Mutations in a nanobody directed at a CCR4-NOT subunit 3-like protein

The starting design was a 123-residue nanobody, modelled against a helical stretch of a CCR4-NOT transcription complex subunit 3-like protein from Protostomia. Nothing was measured at the bench; every structure and outcome here was computed.

Target sequence: MQIRREIERCLKKVSEGVETFEDIWQKVHNATNTNQKEKYEADLKKEIKKLQRLRDQIKTWMASIKN

Starting nanobody: QVKLEESGGGSVQAGGSLRLSCAASGHSFGILSFGWFRQVPGKEREGVARIRIGSGRTWYADSVRDRFTISQDNAKNTVYLQMNSLKLEDTAIYYCTLLAFSIDASELFPTVWGQGTQVTVSS

Structure prediction before any mutation:
């Protein structure tokens, strides 16, 4: 029960992070100068890493349930 | 695997209209948004319009605002770009794109691009 609630909490954070990713992704493709584009690309990489860690945490909890 | 097929491109006189279509098919991810980009040879790709799936929220480049309209069908598999009051500078290859999210894939945010469709505006 508690692990399931932790997974649900992380999935909510993933959903929020996906919206943030899309907003930044749009800014990268709409950027008008190189410095602005590079900043948004760096922000995008940070968001991807955050979401990868959340995904990995969820996969770890799911494996512990099945075993 | 998702594929995008664009249609509706062609030649038109300035002031005319064209409607581009983009149909998504194949194995679907969690699609976040569809968009249109355009490219003039020798220049970088330029975002034209995007539509967020679910909310229907749209974004337009300033150069096409009030002339172009992006929309989607009820099944959210097809997006359209209505291009009105076309100008010579709208001549380009138009690419349909989608942005997706997949928690199970090695790439979390797959982007799919169509092959492009030529739009030529003449005076």
């Amino acid at each position: 029960m508690q692990i399931r609630r932790e997974i649900e909490r992380c999935l909510k954070k993933v959903s929020e992070g996906v919206e943030t990713f899309e907003d930044i992704w749009q800014k990268v493709h709409n950027a008008t100068n190189t410095n602005q584009k590079e900043k948004y690309e760096a922000d995008l990489k940070k968001e991807i890493k955050k979401l990868q860690r959340l995904r990995d945490q969820i996969k770890t909890w799911m494996a512990s349930i099945k075993n | 695997q998702v594929k995008l097929e664009e249609s509706g491109g062609g030649s038109v006189q300035a002031g005319g209209s064209l409607r581009l279509s983009c149909a998504a098919s194949g194995h679907s991810f969690g699609i976040l948004s569809f968009g249109w980009f355009r490219q003039v040879p020798g220049k970088e790709r330029e975002g034209v319009a995007r539509i967020r799936i679910g909310s229907g929220r749209t974004w337009y480049a300033d150069s096409v605002r009030d002339r172009f309209t992006i929309s989607q069908d009820n099944a959210k598999n097809t997006v359209y770009l209505q291009m009105n009051s076309l100008k010579l500078e709208d001549t380009a290859i138009y690419y349909c794109t989608l942005l997706a999210f997949s928690i199970d894939a090695s790439e979390l945010f797959p982007t799919v691009w169509g092959q492009g469709t030529q739009v030529t505006v003449s005076s």

Residues were numbered sequentially along each chain, without an antibody numbering scheme. The binder's CDR3 lay across a largely hydrophobic surface, with Leu99, Phe101, Ile103, Leu108 and Phe109 together covering target residues that included Val14, Val18, Phe21, Ile48 and Leu51. In CDR1, Leu32 rested on target Val18 and Ser33 hydrogen-bonded to target Glu22. In CDR2, Arg52 formed salt bridges with target Glu22 and Asp23, while Arg50 and Trp59 met target Gln26. Framework Phe37 lay against target Trp25 and His29. Each mutant was made from the best design so far, called the parent, and compared with it.

Mutant 1. Serine was put in place of binder Leu32, the CDR1 residue resting on target Val18. The mutation seemed to diminish predicted affinity, and the parent was kept. The mutant could not be placed on the target with confidence. Serine is short and polar, so it probably left the hydrophobic valine uncovered.

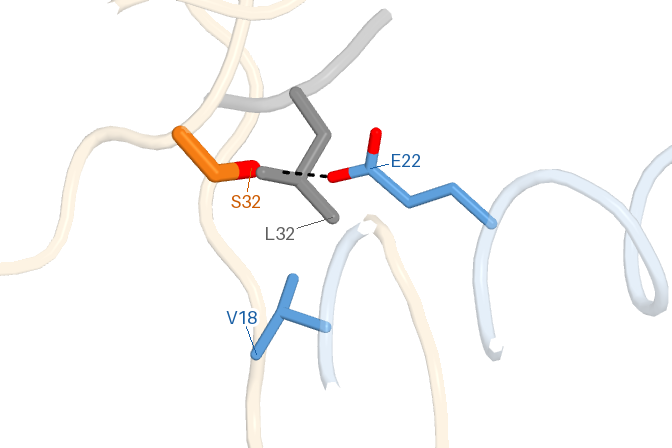
Serine in place of binder Leu32 near target Val18 and Glu22, with the old side chain gray, the new one orange and target residues blue. Each close-up shows one of several predicted models, with close polar atoms joined by dashes; the discussion ignores those that don't recur across predictions.

Mutant 2. This mutant carried lysine in place of Arg57, phenylalanine in place of Leu108 and glutamine in place of Pro110. Of these binder residues, only Leu108 had held steady contacts, with target Leu51, Gln52 and Arg55. The computed result was an improvement in binding, and all three mutations passed into the new parent. Phe108 kept the leucine's partners and reached target Ile48, while Lys57 and Gln110 made no lasting contact and binder Leu99 lost target Phe21. The broader ring may have filled the site better, although no mutant separated its effect from the others.

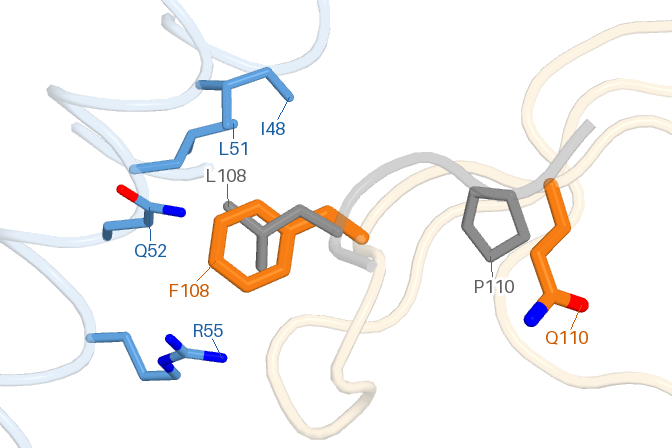
Phenylalanine in place of binder Leu108 and glutamine in place of Pro110, with target Ile48, Leu51, Gln52 and Arg55.

Mutant 3. Phenylalanine was put in place of binder Leu32, which still lay against target Val18. Modelled with the target, this variant was seemingly a much weaker binder, and it was dropped. No reliable bound arrangement emerged. Since a small polar residue had also fared poorly, the position probably needed a particular shape as well as hydrophobicity, and a rigid ring may have been too bulky.

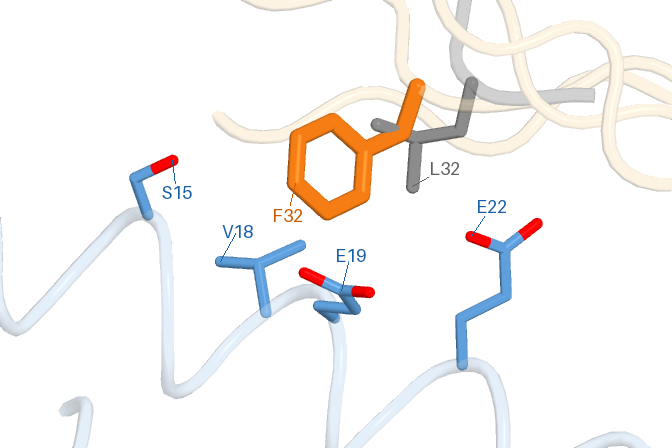
Phenylalanine in place of binder Leu32, with target Ser15, Val18, Glu19 and Glu22.

Mutant 4. Proline was put in place of the same Leu32, the binder's CDR1 contact with target Val18. This mutant underperformed the parent in predicted binding and was set aside. Pro32 had no consistent hold on the target, and other contacts shifted. Binder Arg50 left target Trp25 and Gln26 for Glu22 and took over the Asp23 salt bridge from binder Arg52, while binder Trp113 met target Trp25. Proline has less reach than leucine and restricts the backbone, either of which could have unsettled the loop.

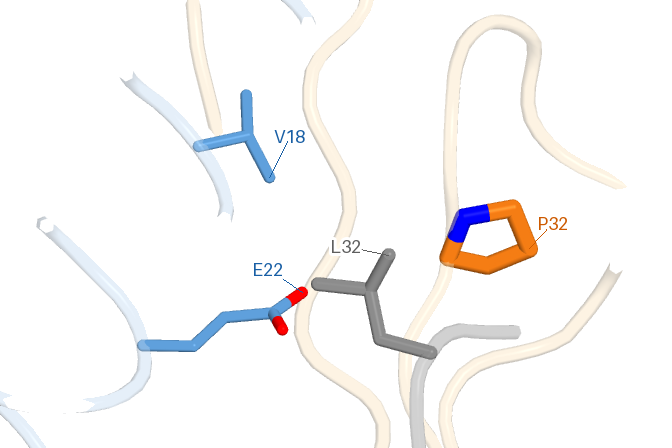
Proline in place of binder Leu32, with target Val18 and Glu22.

Mutant 5. Valine was put in place of binder Phe108, whose ring touched target Ile48, Leu51, Gln52 and Arg55. The mutation appeared to cut modelled affinity sharply, so phenylalanine stayed. The position of the binder became uncertain. Leucine had been workable here, which suggested that valine, though hydrophobic, was too short to span the site.

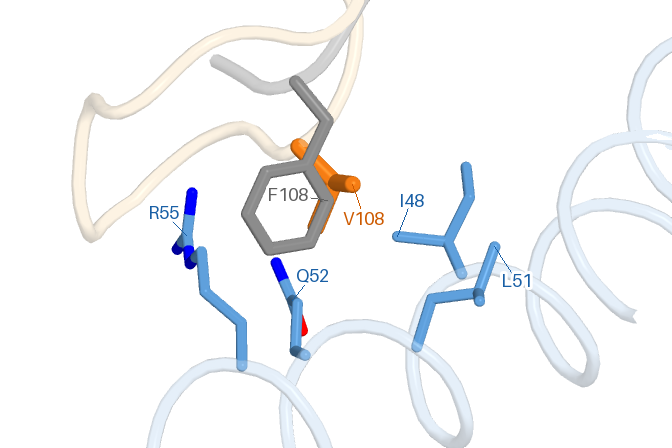
Valine in place of binder Phe108, with target Ile48, Leu51, Gln52 and Arg55.

Mutant 6. Glutamine was put in place of binder Ser33, the CDR1 hydrogen-bond partner of target Glu22. Were the binder to take on this mutation, the expected result would be a large loss of binding, and the parent was retained. The model gave no dependable complex. Glutamine can also donate a hydrogen bond, but its longer side chain probably did not fit where the serine hydroxyl had sat.

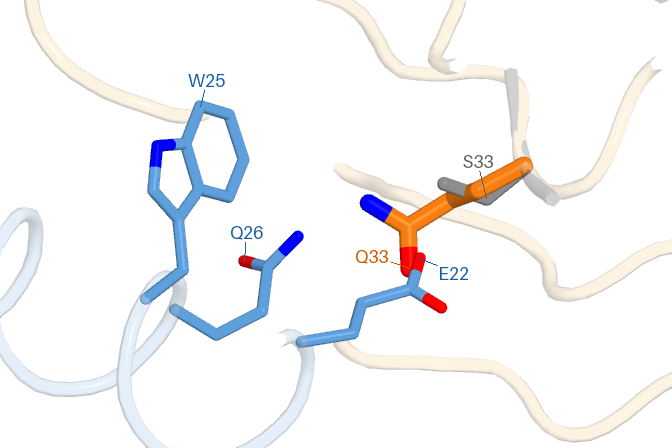
Glutamine in place of binder Ser33, overlaid on the parent's pose, with target Glu22, Trp25 and Gln26.

Mutant 7. Leucine was put in place of binder Ile103, a CDR3 residue lying against target Arg55. The modelled variant was seemingly a stronger binder and became the parent. Leu103 kept Arg55 and also reached target Val14. Elsewhere, binder Glu44 gained a salt bridge with target Lys37, and binder Ala105 lost a backbone hydrogen bond to target Arg55. Moving the side-chain branch one carbon outward probably let the same hydrophobic volume fit the helices better.

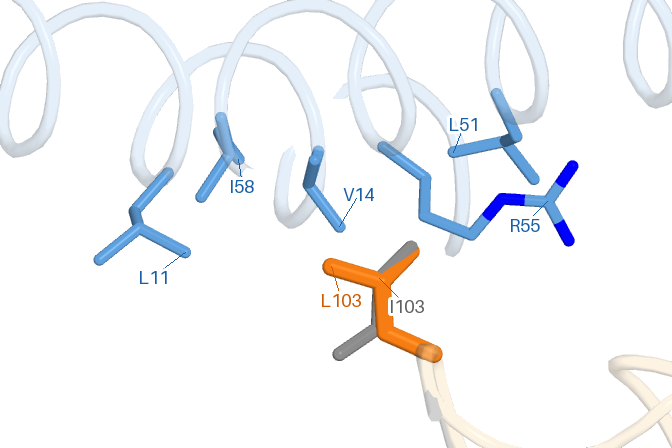
Leucine in place of binder Ile103, with target Leu11, Val14, Leu51, Arg55 and Ile58.

Mutant 8. Serine was put in place of binder Ala105, which only grazed target Arg55. This mutant fell far behind the parent in predicted binding and was discarded. It had no well-defined placement on the target. So light a contact did not explain so large an effect, though the hydroxyl might have altered the shape of CDR3.

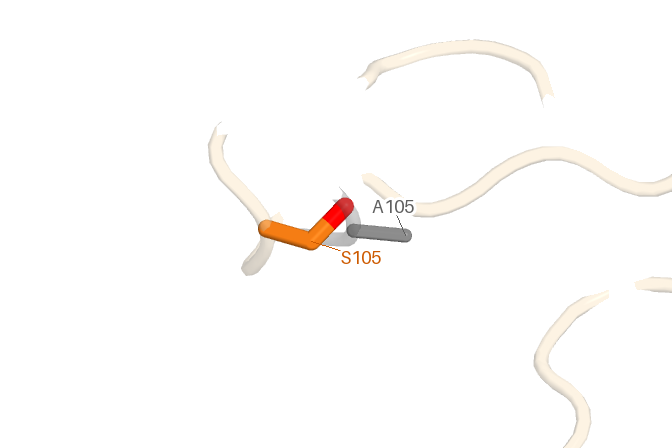
Serine in place of binder Ala105, with no target residue near enough to be drawn.

Mutant 9. Histidine was put in place of binder Phe108, which in this parent lay on target Leu51, Gln52 and Arg55. The mutation seemed to lower computed affinity greatly and was not kept. The binder could no longer be positioned reliably. Histidine retains a flat ring but is smaller and more polar, so the site apparently favored nonpolar bulk over aromatic character alone.

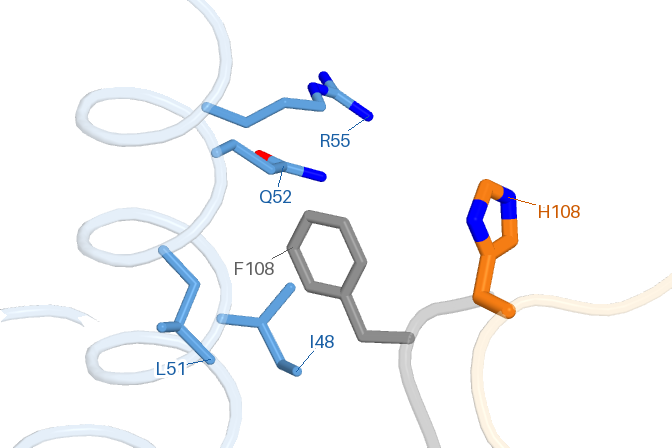
Histidine in place of binder Phe108, overlaid on the parent's pose, with target Ile48, Leu51, Gln52 and Arg55.

Mutant 10. Threonine was put in place of binder Ser33, whose hydrogen bond went to target Glu22. The predicted result was a large loss of binding, and serine remained. No trustworthy complex was obtained. Threonine keeps the hydroxyl and adds only a methyl group, so this result and the glutamine one together suggested very little spare room.

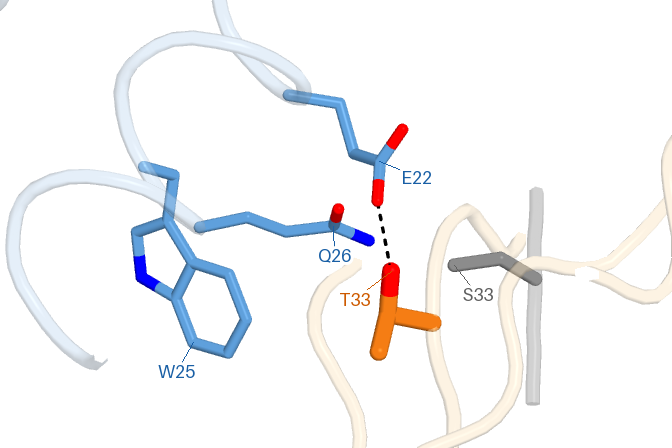
Threonine in place of binder Ser33, with target Glu22, Trp25 and Gln26.

Mutant 11. The binder received phenylalanine in place of Trp59, isoleucine in place of Phe101 and glutamine in place of Phe108. Trp59 had touched target Gln26 and Asn30, Phe101 target Val14 and Val18, and Phe108 target Leu51, Gln52 and Arg55. In the model this variant was a far weaker binder, and none of the mutations was kept. Its placement was uncertain. A polar residue at 108 echoed the histidine mutant, but all three side chains had shrunk and the loss could not be assigned to any one.

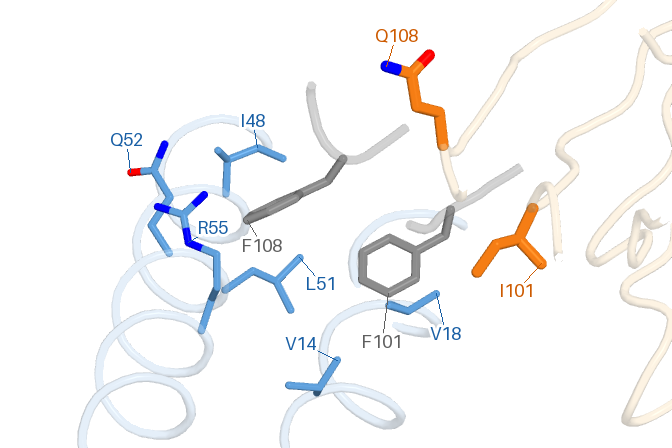
Glutamine in place of binder Phe108 and isoleucine in place of Phe101, overlaid on the parent's pose, with target Val14, Val18, Ile48, Leu51, Gln52 and Arg55.

Mutant 12. Tryptophan was put in place of binder Asp104, a CDR3 residue with no persistent target contact. This mutant outperformed the parent in predicted binding and replaced it. Trp104 lay across target Arg55, Ile58, Lys59 and Met62, and binder Leu103 and Ala105 gained backbone hydrogen bonds to target Arg55. The indole probably helped by covering the isoleucine, the methionine and the aliphatic stems of the basic residues, extending the interface along the helix.

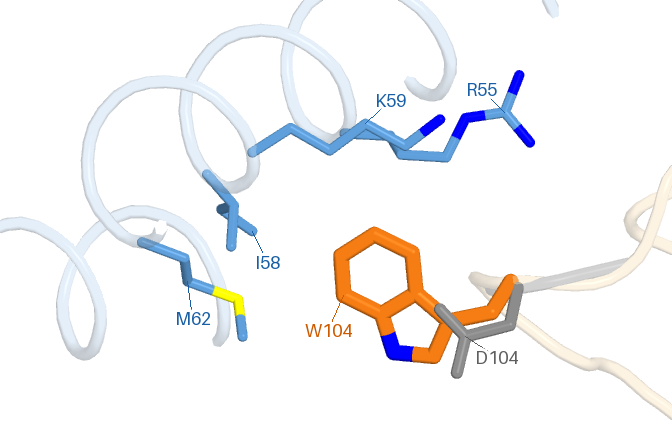
Tryptophan in place of binder Asp104, with target Arg55, Ile58, Lys59 and Met62.

Mutant 13. The binder received valine in place of Leu32, proline in place of Ser102 and aspartate in place of Trp104. Leu32 had touched target Val18, Ser102 had made no steady contact, and Trp104 had covered target Arg55, Ile58, Lys59 and Met62. Together the mutations seemed to diminish predicted affinity severely, and the parent stood. No convincing complex formed in the model. Earlier parents had sat on the target with Asp104, so the shorter residue at 32 or the proline in CDR3 probably contributed as well.

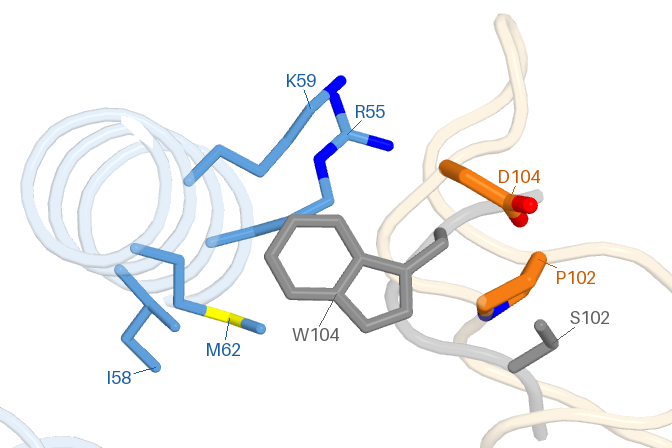
Aspartate in place of binder Trp104 and proline in place of Ser102, with target Arg55, Ile58, Lys59 and Met62.

Mutant 14. Arginine was put in place of binder Lys57, a CDR2 residue just brushing target Asp23. This reversion was expected to leave binding about the same, and lysine was retained. Arg57 made no lasting contact, and binder Arg50 lost its contact with target Gln26. Either basic residue apparently suited this peripheral position, which also suggested that Lys57 had added little to mutant 2.

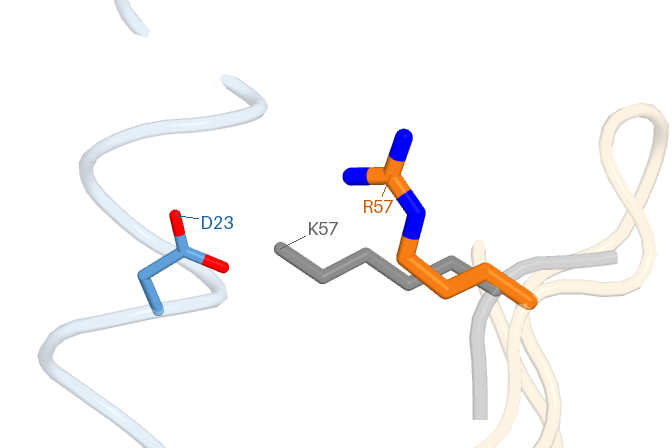
Arginine in place of binder Lys57, with target Asp23.

Mutant 15. Tryptophan was put in place of binder Phe101, which sat on target Val14 and Val18. The modelled variant was seemingly a weaker binder and was not carried forward. Trp101 kept both valines and added target Leu51, so the contacts alone did not account for the loss. The larger ring may have crowded a space already well filled.

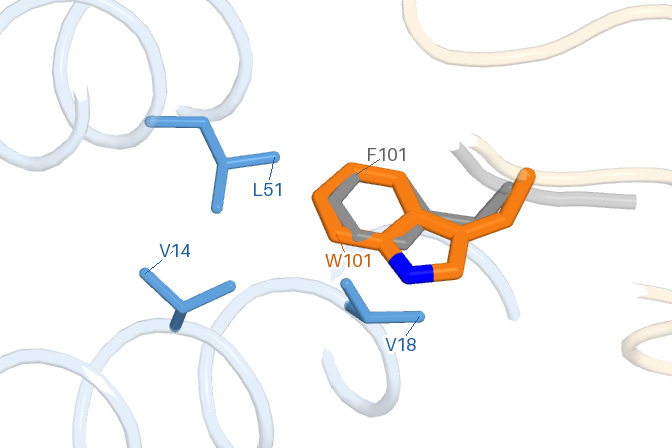
Tryptophan in place of binder Phe101, with target Val14, Val18 and Leu51.

Mutant 16. Tyrosine was put in place of binder Phe109, which was set among target Val18, Phe21, Ile48 and Leu51. This mutant trailed the parent in computed binding, and phenylalanine stayed. Tyr109 kept target Phe21 and Ile48 but exchanged Val18 and Leu51 for Trp25. Binder Leu32 and Arg50 gained contact with target Glu22, the arginine through a salt bridge, while binder Arg50, Trp59 and Phe101 lost target Trp25, Asn30 and Val14, respectively. The hydroxyl probably fitted poorly in this nonpolar cluster and displaced the ring.

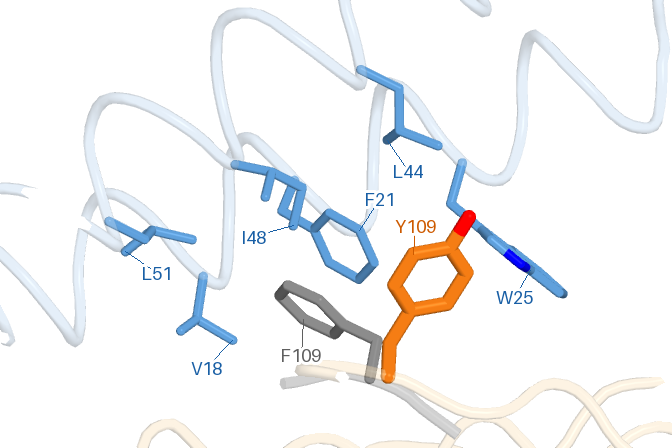
Tyrosine in place of binder Phe109, with target Val18, Phe21, Trp25, Leu44, Ile48 and Leu51.

Mutant 17. Aspartate was put in place of binder Leu99, which lay against target Glu22 and Trp25. The predicted result was a large loss of binding, and the parent was kept. The mutant found no reliable position on the target. Aspartate probably both removed the packing on the tryptophan and brought a negative charge close to the glutamate.

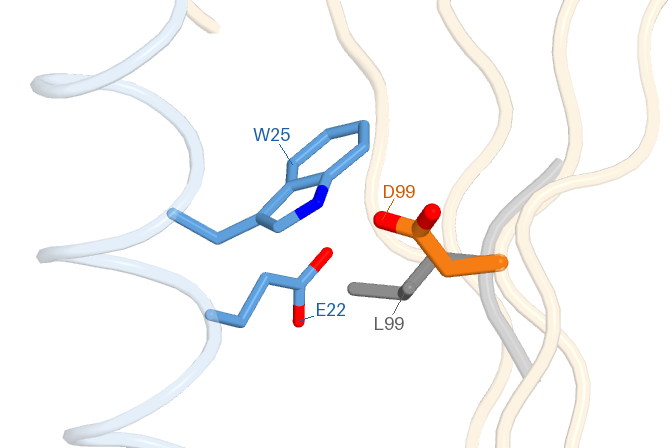
Aspartate in place of binder Leu99, overlaid on the parent's pose, with target Glu22 and Trp25.

The best design overall was mutant 12, which carried Lys57, Leu103, Trp104, Phe108 and Gln110 as its differences from the start. It was predicted to bind far better than the starting nanobody, and its interface was modelled with confidence.

Final nanobody: QVKLEESGGGSVQAGGSLRLSCAASGHSFGILSFGWFRQVPGKEREGVARIRIGSGKTWYADSVRDRFTISQDNAKNTVYLQMNSLKLEDTAIYYCTLLAFSLWASEFFQTVWGQGTQVTVSS

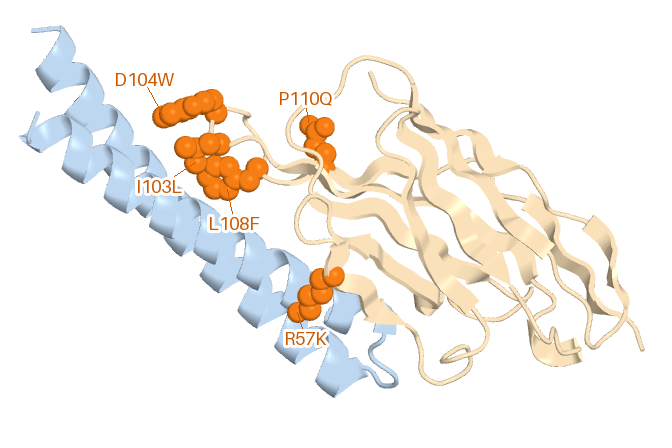
The whole final complex, with the target pale blue, the binder pale orange and the side chains that differ from the start as orange spheres.

For this target, the predictions favored closely fitted nonpolar side chains over the patch formed by its Val14, Val18, Phe21, Ile48 and Leu51. On the binder, that meant leucine at 32 and 103 and phenylalanine at 101, 108 and 109. Tryptophan at binder position 104 extended the cover to target Ile58, Lys59 and Met62, next to backbone hydrogen bonds from binder Leu103 and Ala105 to target Arg55. Around target Glu22 and Trp25, the favored binder residues were a small serine donor at 33 and leucine at 99. Binder Arg52 supplied salt bridges to target Glu22 and Asp23, with binder Phe37, Arg50 and Trp59 packing nearby, though none of these was changed on its own. Binder position 57 accepted lysine or arginine.

The predictions disfavored short or polar residues at binder positions 32 and 108, larger residues at 32, 33 and 101, an added hydroxyl at 105 or 109, and an acid at 99. Added bulk was favored on its own only where it reached uncovered target surface at the edge of the interface.